# Mutational analysis of a minibinder against a DUF4325 protein

The target was a DUF4325 domain-containing protein from Candidatus Altarchaeales, or possibly one domain of it. Its site spanned helices and loops, with hydrophobic patches bordered by charged residues. All structures and binding outcomes below were computed predictions, not measurements.

Target sequence: MKEINVSIFQILKRDIGGYRHEIQYIRNTIEEKMQSAKENVKVINVDFKEITLVTHSFADEIFSVKEGFEKQNKKVEFINMNDDVRKMIEIIHRRRPYILKNREEAISKHTYPDADKIIRVVAN

Starting 76-residue minibinder: DDEEERERALVEIYEAMAQEIENEREEGDLEEARFFVRVVMRNLGKRRAEFSEEDYDRLYEQLLELLIRLVEEEEQ

Co-folded model of the target and the binder:
Amino acid sequence: MKEINVSIFQILKRDIGGYRHEIQYIRNTIEEKMQSAKENVKVINVDFKEITLVTHSFADEIFSVKEGFEKQNKKVEFINMNDDVRKMIEIIHRRRPYILKNREEAISKHTYPDADKIIRVVAN
Amino acid sequence: DDEEERERALVEIYEAMAQEIENEREEGDLEEARFFVRVVMRNLGKRRAEFSEEDYDRLYEQLLELLIRLVEEEEQ
């Protein structure tokens, strides 16, 4: 097997990708499927079927997952996005360098957005 | 597995999205902010039953205020 599929909806049991920390569950699932494969995995399909909304933090972190596996010579594909989610993902991707810069500026000025308080929700 | 905790998580998610849309508006990305607020409001409306009346009305009013401001700024 040279491809694996990872379903966001099946992992989260919700149609919203809401929190940055939820990406760790997706990352863990990718690693488990790669370890169970009999062959070296080359393509990782992140399946957005049934996902209707993504937050900026969720999308930012899923790109970090994509970049991380691409450094290991894996191809990461986002598949089955509806038109709205695809556009949300594209917009967030274009803004990603700017989003990171603004977070660094807020931290350096000793201001913390309320979004940091939200990140601690445990999905169990 | 408390239903109140699930509603609180949803409220937090929508509030975080509203804040990010406000950040986009402040940065001058008005078309992107308008697209996002429209998608978020449509999604919120489809899940009215998952919220108390108080939480839904607060979230809806917050997003509606954003949309109105974005429409007014578009005319500038």

Each candidate was made from, and compared with, the best design so far, termed the incumbent.

## 1. M17W and R47V

M17W with R47V was predicted to be highly unfavorable for binding. Binder M17, in helix 1, had rested against target L53 and T55, while R47, in helix 2, had met target D15 and I16. The candidate could not be placed reliably. Tryptophan's bulk or the loss of arginine's positive charge may have been responsible.

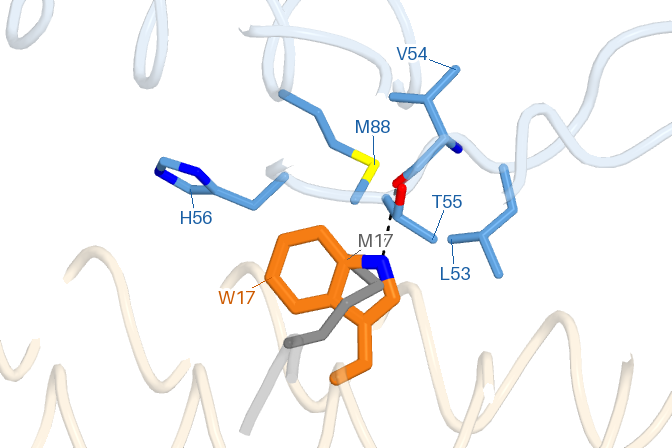
M17W near target L53, T55 and H56, with the old side chain gray, the new one orange and target residues blue. In every panel, a dashed line is a polar contact in that particular model; the discussion ignores those that don't recur across predictions.

## 2. I13Y

Relative to the incumbent, I13Y made the predicted interaction far weaker. Binder I13, in helix 1, had lain against target G18 and Y19, and no dependable complex emerged with tyrosine. Glycine lets neighbors approach the backbone closely, so there may have been little room for a ring.

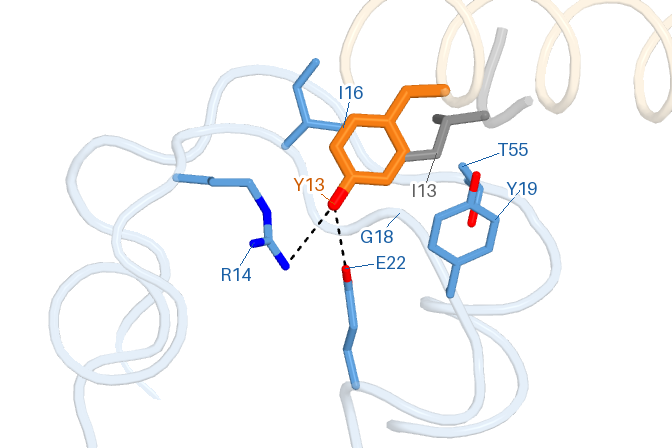
I13Y beside target I16, G18 and Y19.

## 3. I13A and E32L

Together, I13A and E32L made modelled binding much weaker. Alanine shortened the side chain facing target G18 and Y19. Leucine replaced a helix 2 glutamate that had touched target I91 and formed a salt bridge with R94. The resulting placement was uncertain, and either mutation could have been the cause.

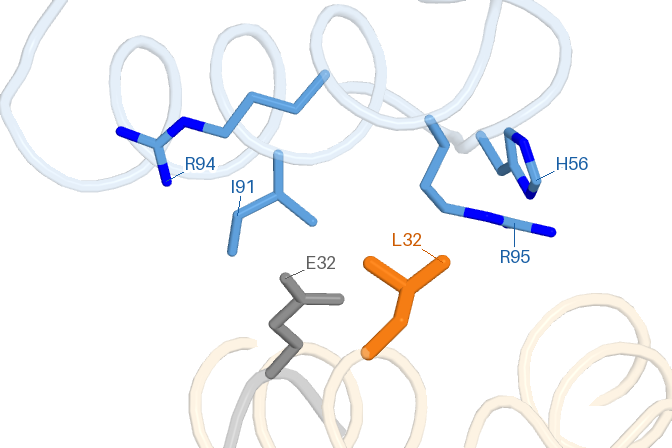
E32L near target I91, R94 and R95.

## 4. E27K and F35K

Predicted target engagement fell sharply with E27K and F35K. Binder E27, in helix 1, had paired with target R95, and F35, in helix 2, had covered target D84, K87, M88 and I91. No reliable arrangement was found. Repulsion from R95 and a charge on the hydrophobic patch were both plausible causes.

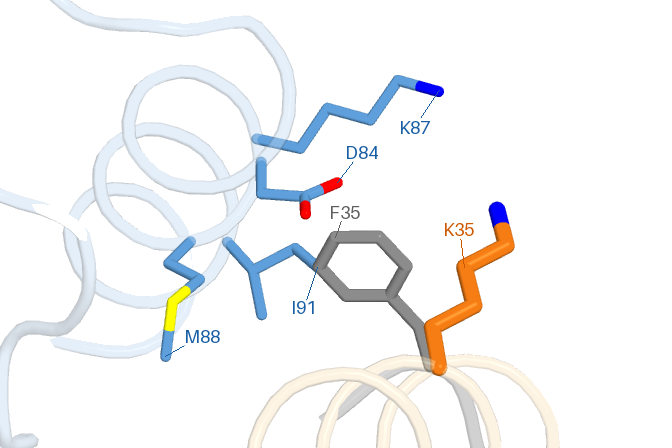
F35K, overlaid on the earlier design's pose, with target D84, K87, M88 and I91.

## 5. Y14Q and F36N

The candidate carrying Y14Q and F36N was expected to bind far more weakly than the incumbent. Binder Y14, in helix 1, had contacted target I16 and L53, while F36, in helix 2, had nestled among target H56, M88, I91 and I92. Small polar amides probably suited these largely nonpolar surfaces poorly, but the new contacts were uncertain and neither mutation was isolated.

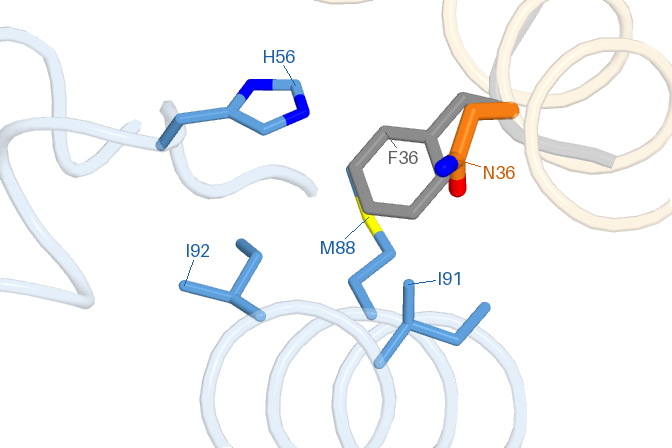
F36N, overlaid on the earlier design's pose, with target H56, M88, I91 and I92.

## 6. F36Y

F36Y had essentially no predicted effect and was not retained. Tyrosine kept contact with target H56 and M88, lost I91 and I92, and formed a hydrogen bond to the V54 backbone. That bond may have offset the reduced hydrophobic packing.

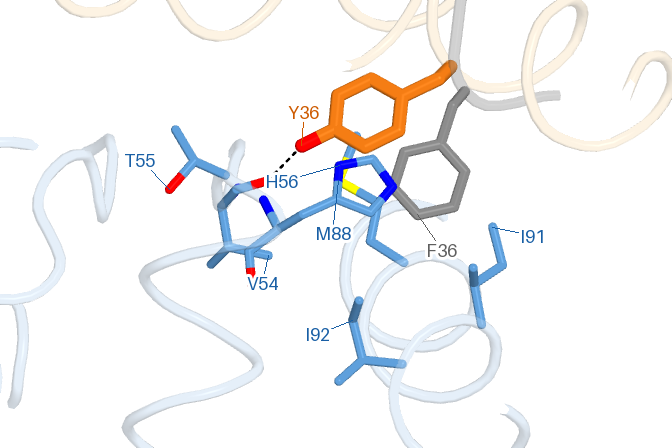
F36Y among target V54, H56, M88, I91 and I92.

## 7. I13L

Compared with the incumbent, I13L weakened the computed interaction. Leucine still met target G18 and Y19 and also reached I16. However, binder E12 lost its hydrogen bond to target Y19, and binder Y14 and R47 lost packing against target L53 and I16, respectively. The altered branching may have disturbed the neighboring fit.

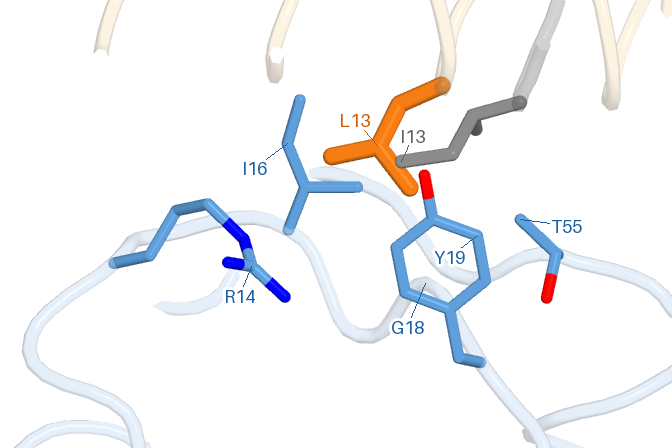
I13L beside target I16, G18 and Y19.

## 8. N23Q

N23Q made predicted binding stronger, and this candidate replaced the starting design as incumbent. Binder N23, in helix 1, had made no consistent target contact, and the longer glutamine only grazed target P113. Nearby, binder E20 gained packing against target T55 and hydrogen bonds to H56. Similar gains had accompanied F36Y and I13L, however, so these contacts did not fully explain the improvement.

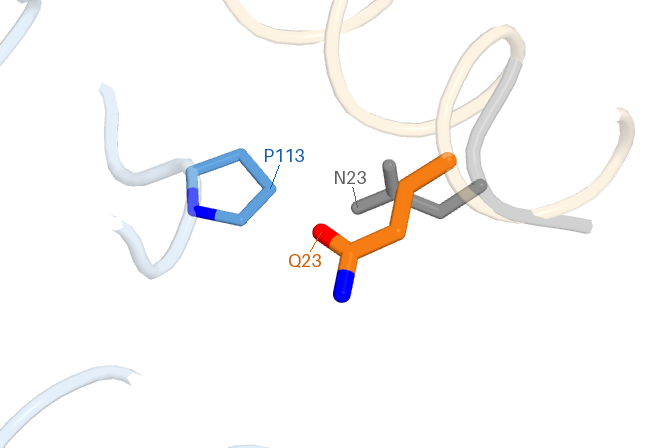
N23Q near target P113.

## 9. E15R

Modelled target engagement was reduced by E15R. Binder E15, in helix 1, had only brushed target I118, and arginine found no lasting partner. The contacts offered no clear reason for the cost of this charge reversal.

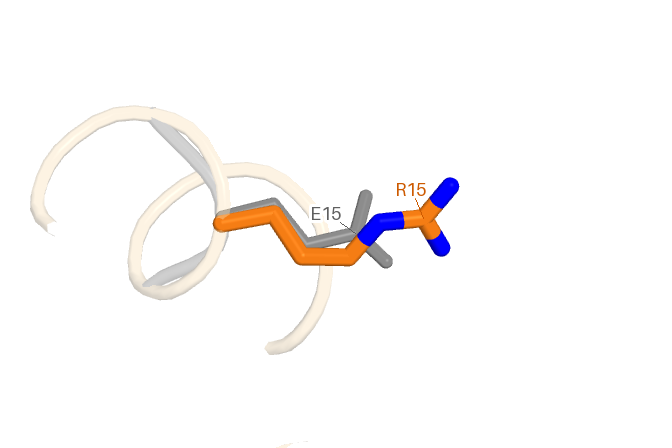
E15R, with the old binder overlaid on the new pose and no target residue close enough to draw.

## 10. E20N

The E20N candidate was predicted to bind about as well as the incumbent, which stayed in place. Binder E20 had formed hydrogen bonds with target H56 and the S57 backbone. The shorter, neutral asparagine lost these but lay against target H56 and Y112. Binder V39 also gained contact with target M88, while binder E24 lost its salt bridge to target R95. The glutamate's hydrogen bonds thus appeared replaceable.

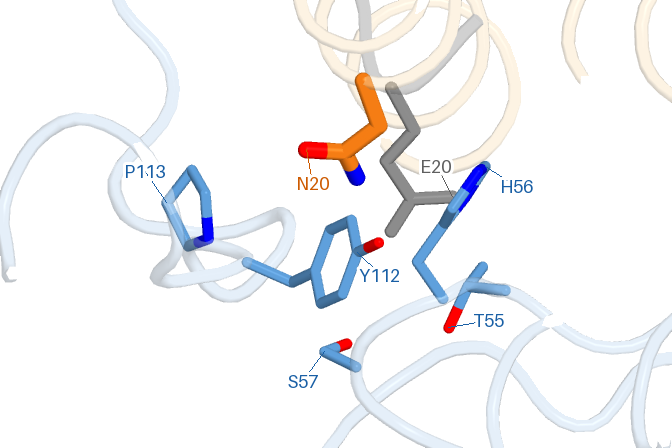
E20N near target H56, S57 and Y112.

## 11. F36H

F36H was computed to be strongly unfavorable for binding. Phenylalanine had filled the space between target H56, M88, I91 and I92, whereas histidine yielded no trustworthy complex. Since tyrosine had been tolerated, the smaller, more polar imidazole probably offered too little hydrophobic surface.

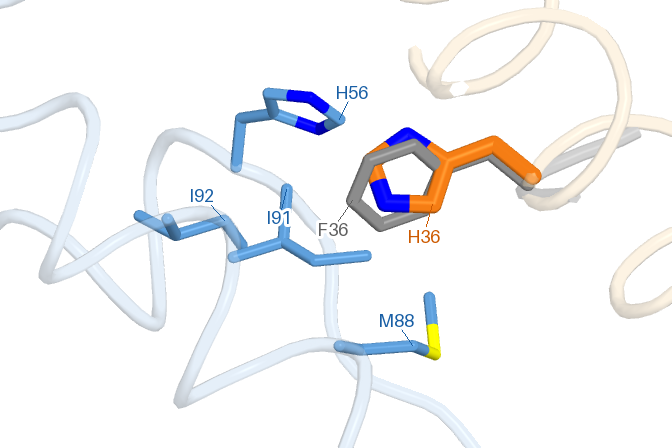
F36H, overlaid on the earlier design's pose, with target H56, M88, I91 and I92.

## 12. I13K and R47Y

Relative to the incumbent, I13K with R47Y greatly weakened the predicted interaction. Lysine introduced a charge where isoleucine had met target G18 and Y19, and tyrosine removed the charge paired with target D15. The binder's position was unresolved, and either change may have contributed.

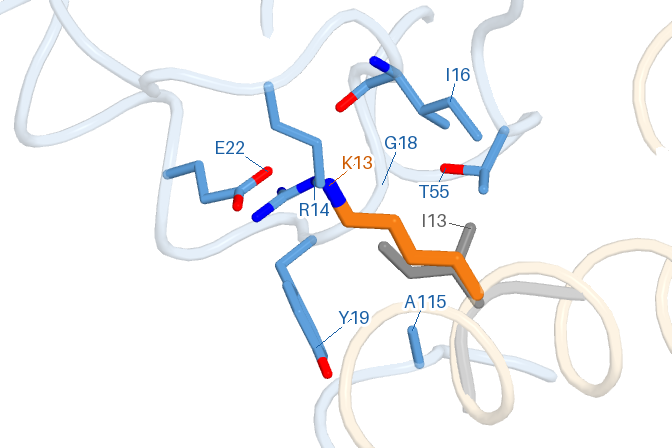
I13K, overlaid on the earlier design's pose, with target R14, G18 and Y19.

## 13. V39A

V39A made modelled binding weaker. Binder V39, in helix 2, had rested against target D84, whereas alanine only skimmed L53, D84 and M88. Binder E24 also lost its salt bridge to target R95 while gaining contact with H56. Removing two methyl groups probably left the interface underfilled.

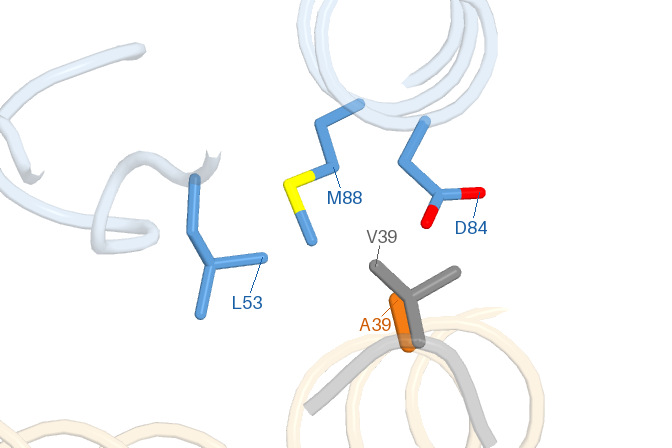
V39A near target L53, D84 and M88.

## 14. R47K and V71K

Predicted target engagement improved with R47K and V71K, and both were carried forward alongside N23Q. Binder K47 preserved arginine's salt bridge to target D15 and its packing against I16. Binder position 71, in helix 3, made no persistent target contact before or after. The contacts therefore did not explain the gain, and neither mutation could be credited alone.

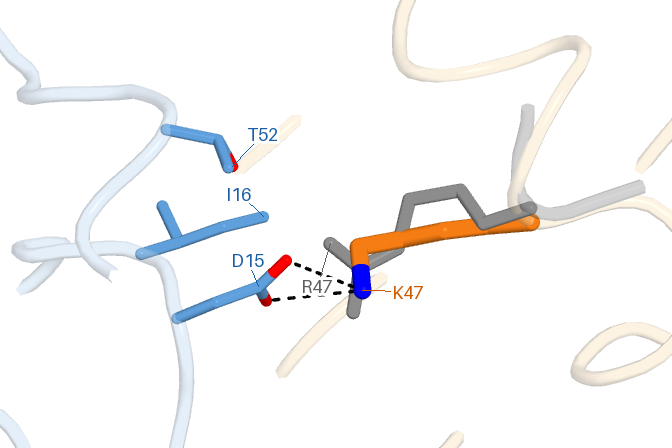
R47K beside target D15, I16 and T52.

## 15. A16V

The A16V candidate and the incumbent were expected to bind about equally, and the mutation was not kept. Both side chains at this helix 1 position contacted target A115, suggesting that the extra bulk fitted but added little.

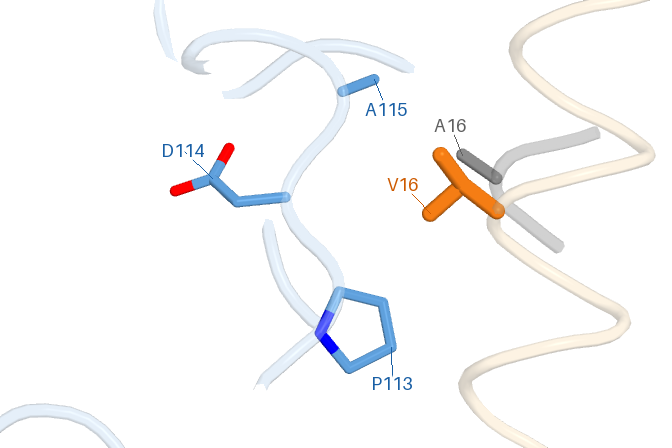
A16V near target P113, D114 and A115.

## 16. E15R and D29R

E15R with D29R had little net effect on predicted binding, leaving the incumbent unchanged. Binder position 15 again lost its faint contact with target I118. Binder D29, in a loop, had formed a salt bridge with target R95, and arginine instead lay against R95 despite their like charges. Binder E27 also lost its bridge to that residue. The contacts did not explain why the pair was tolerated when E15R alone had been unfavorable in the previous incumbent.

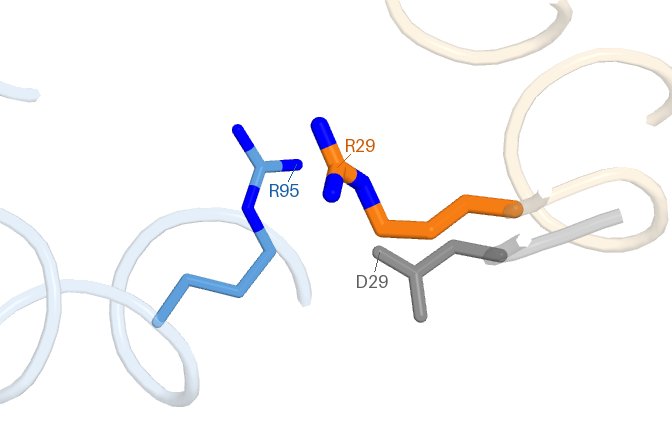
D29R beside target R95.

## Final design and target preferences

The best design carried N23Q, R47K and V71K. Its interface was modelled with confidence, and it was predicted to bind far better than the starting design.

Final sequence: DDEEERERALVEIYEAMAQEIEQEREEGDLEEARFFVRVVMRNLGKKRAEFSEEDYDRLYEQLLELLIRLKEEEEQ

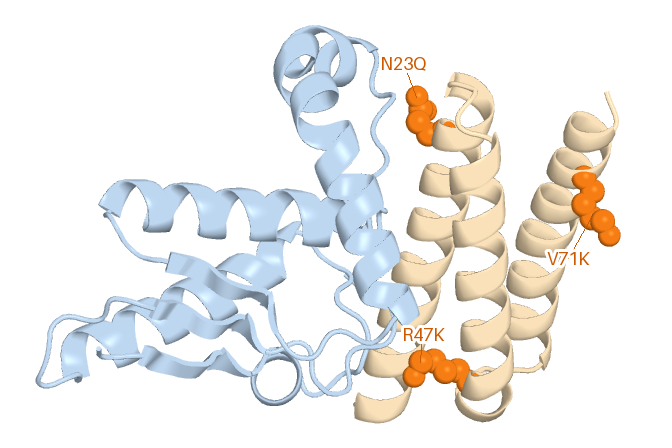
The final complex, with the target pale blue, the binder pale orange and side chains differing from the start shown as orange spheres.

The predictions favored closely fitted hydrophobic side chains on the binder's first two helices. Single mutations supported isoleucine at 13 against target G18 and Y19, phenylalanine or tyrosine at 36 against target H56 and M88, and valine over alanine at 39. Binder Y14, M17 and F35 also covered nonpolar surface, although each was changed only alongside another mutation.

Around this core, the predictions favored glutamine at 23 and, on evidence from paired mutations, a positive residue at 47 facing target D15, with lysines at 47 and 71 faring best. Acidic binder residues faced target R94 and R95, though not every salt bridge appeared essential, and positions 16 and 20 tolerated modest changes. The predictions argued against tyrosine or even leucine at 13, histidine at 36 and E15R alone, and more tentatively against replacing interface aromatics with amides or lysine.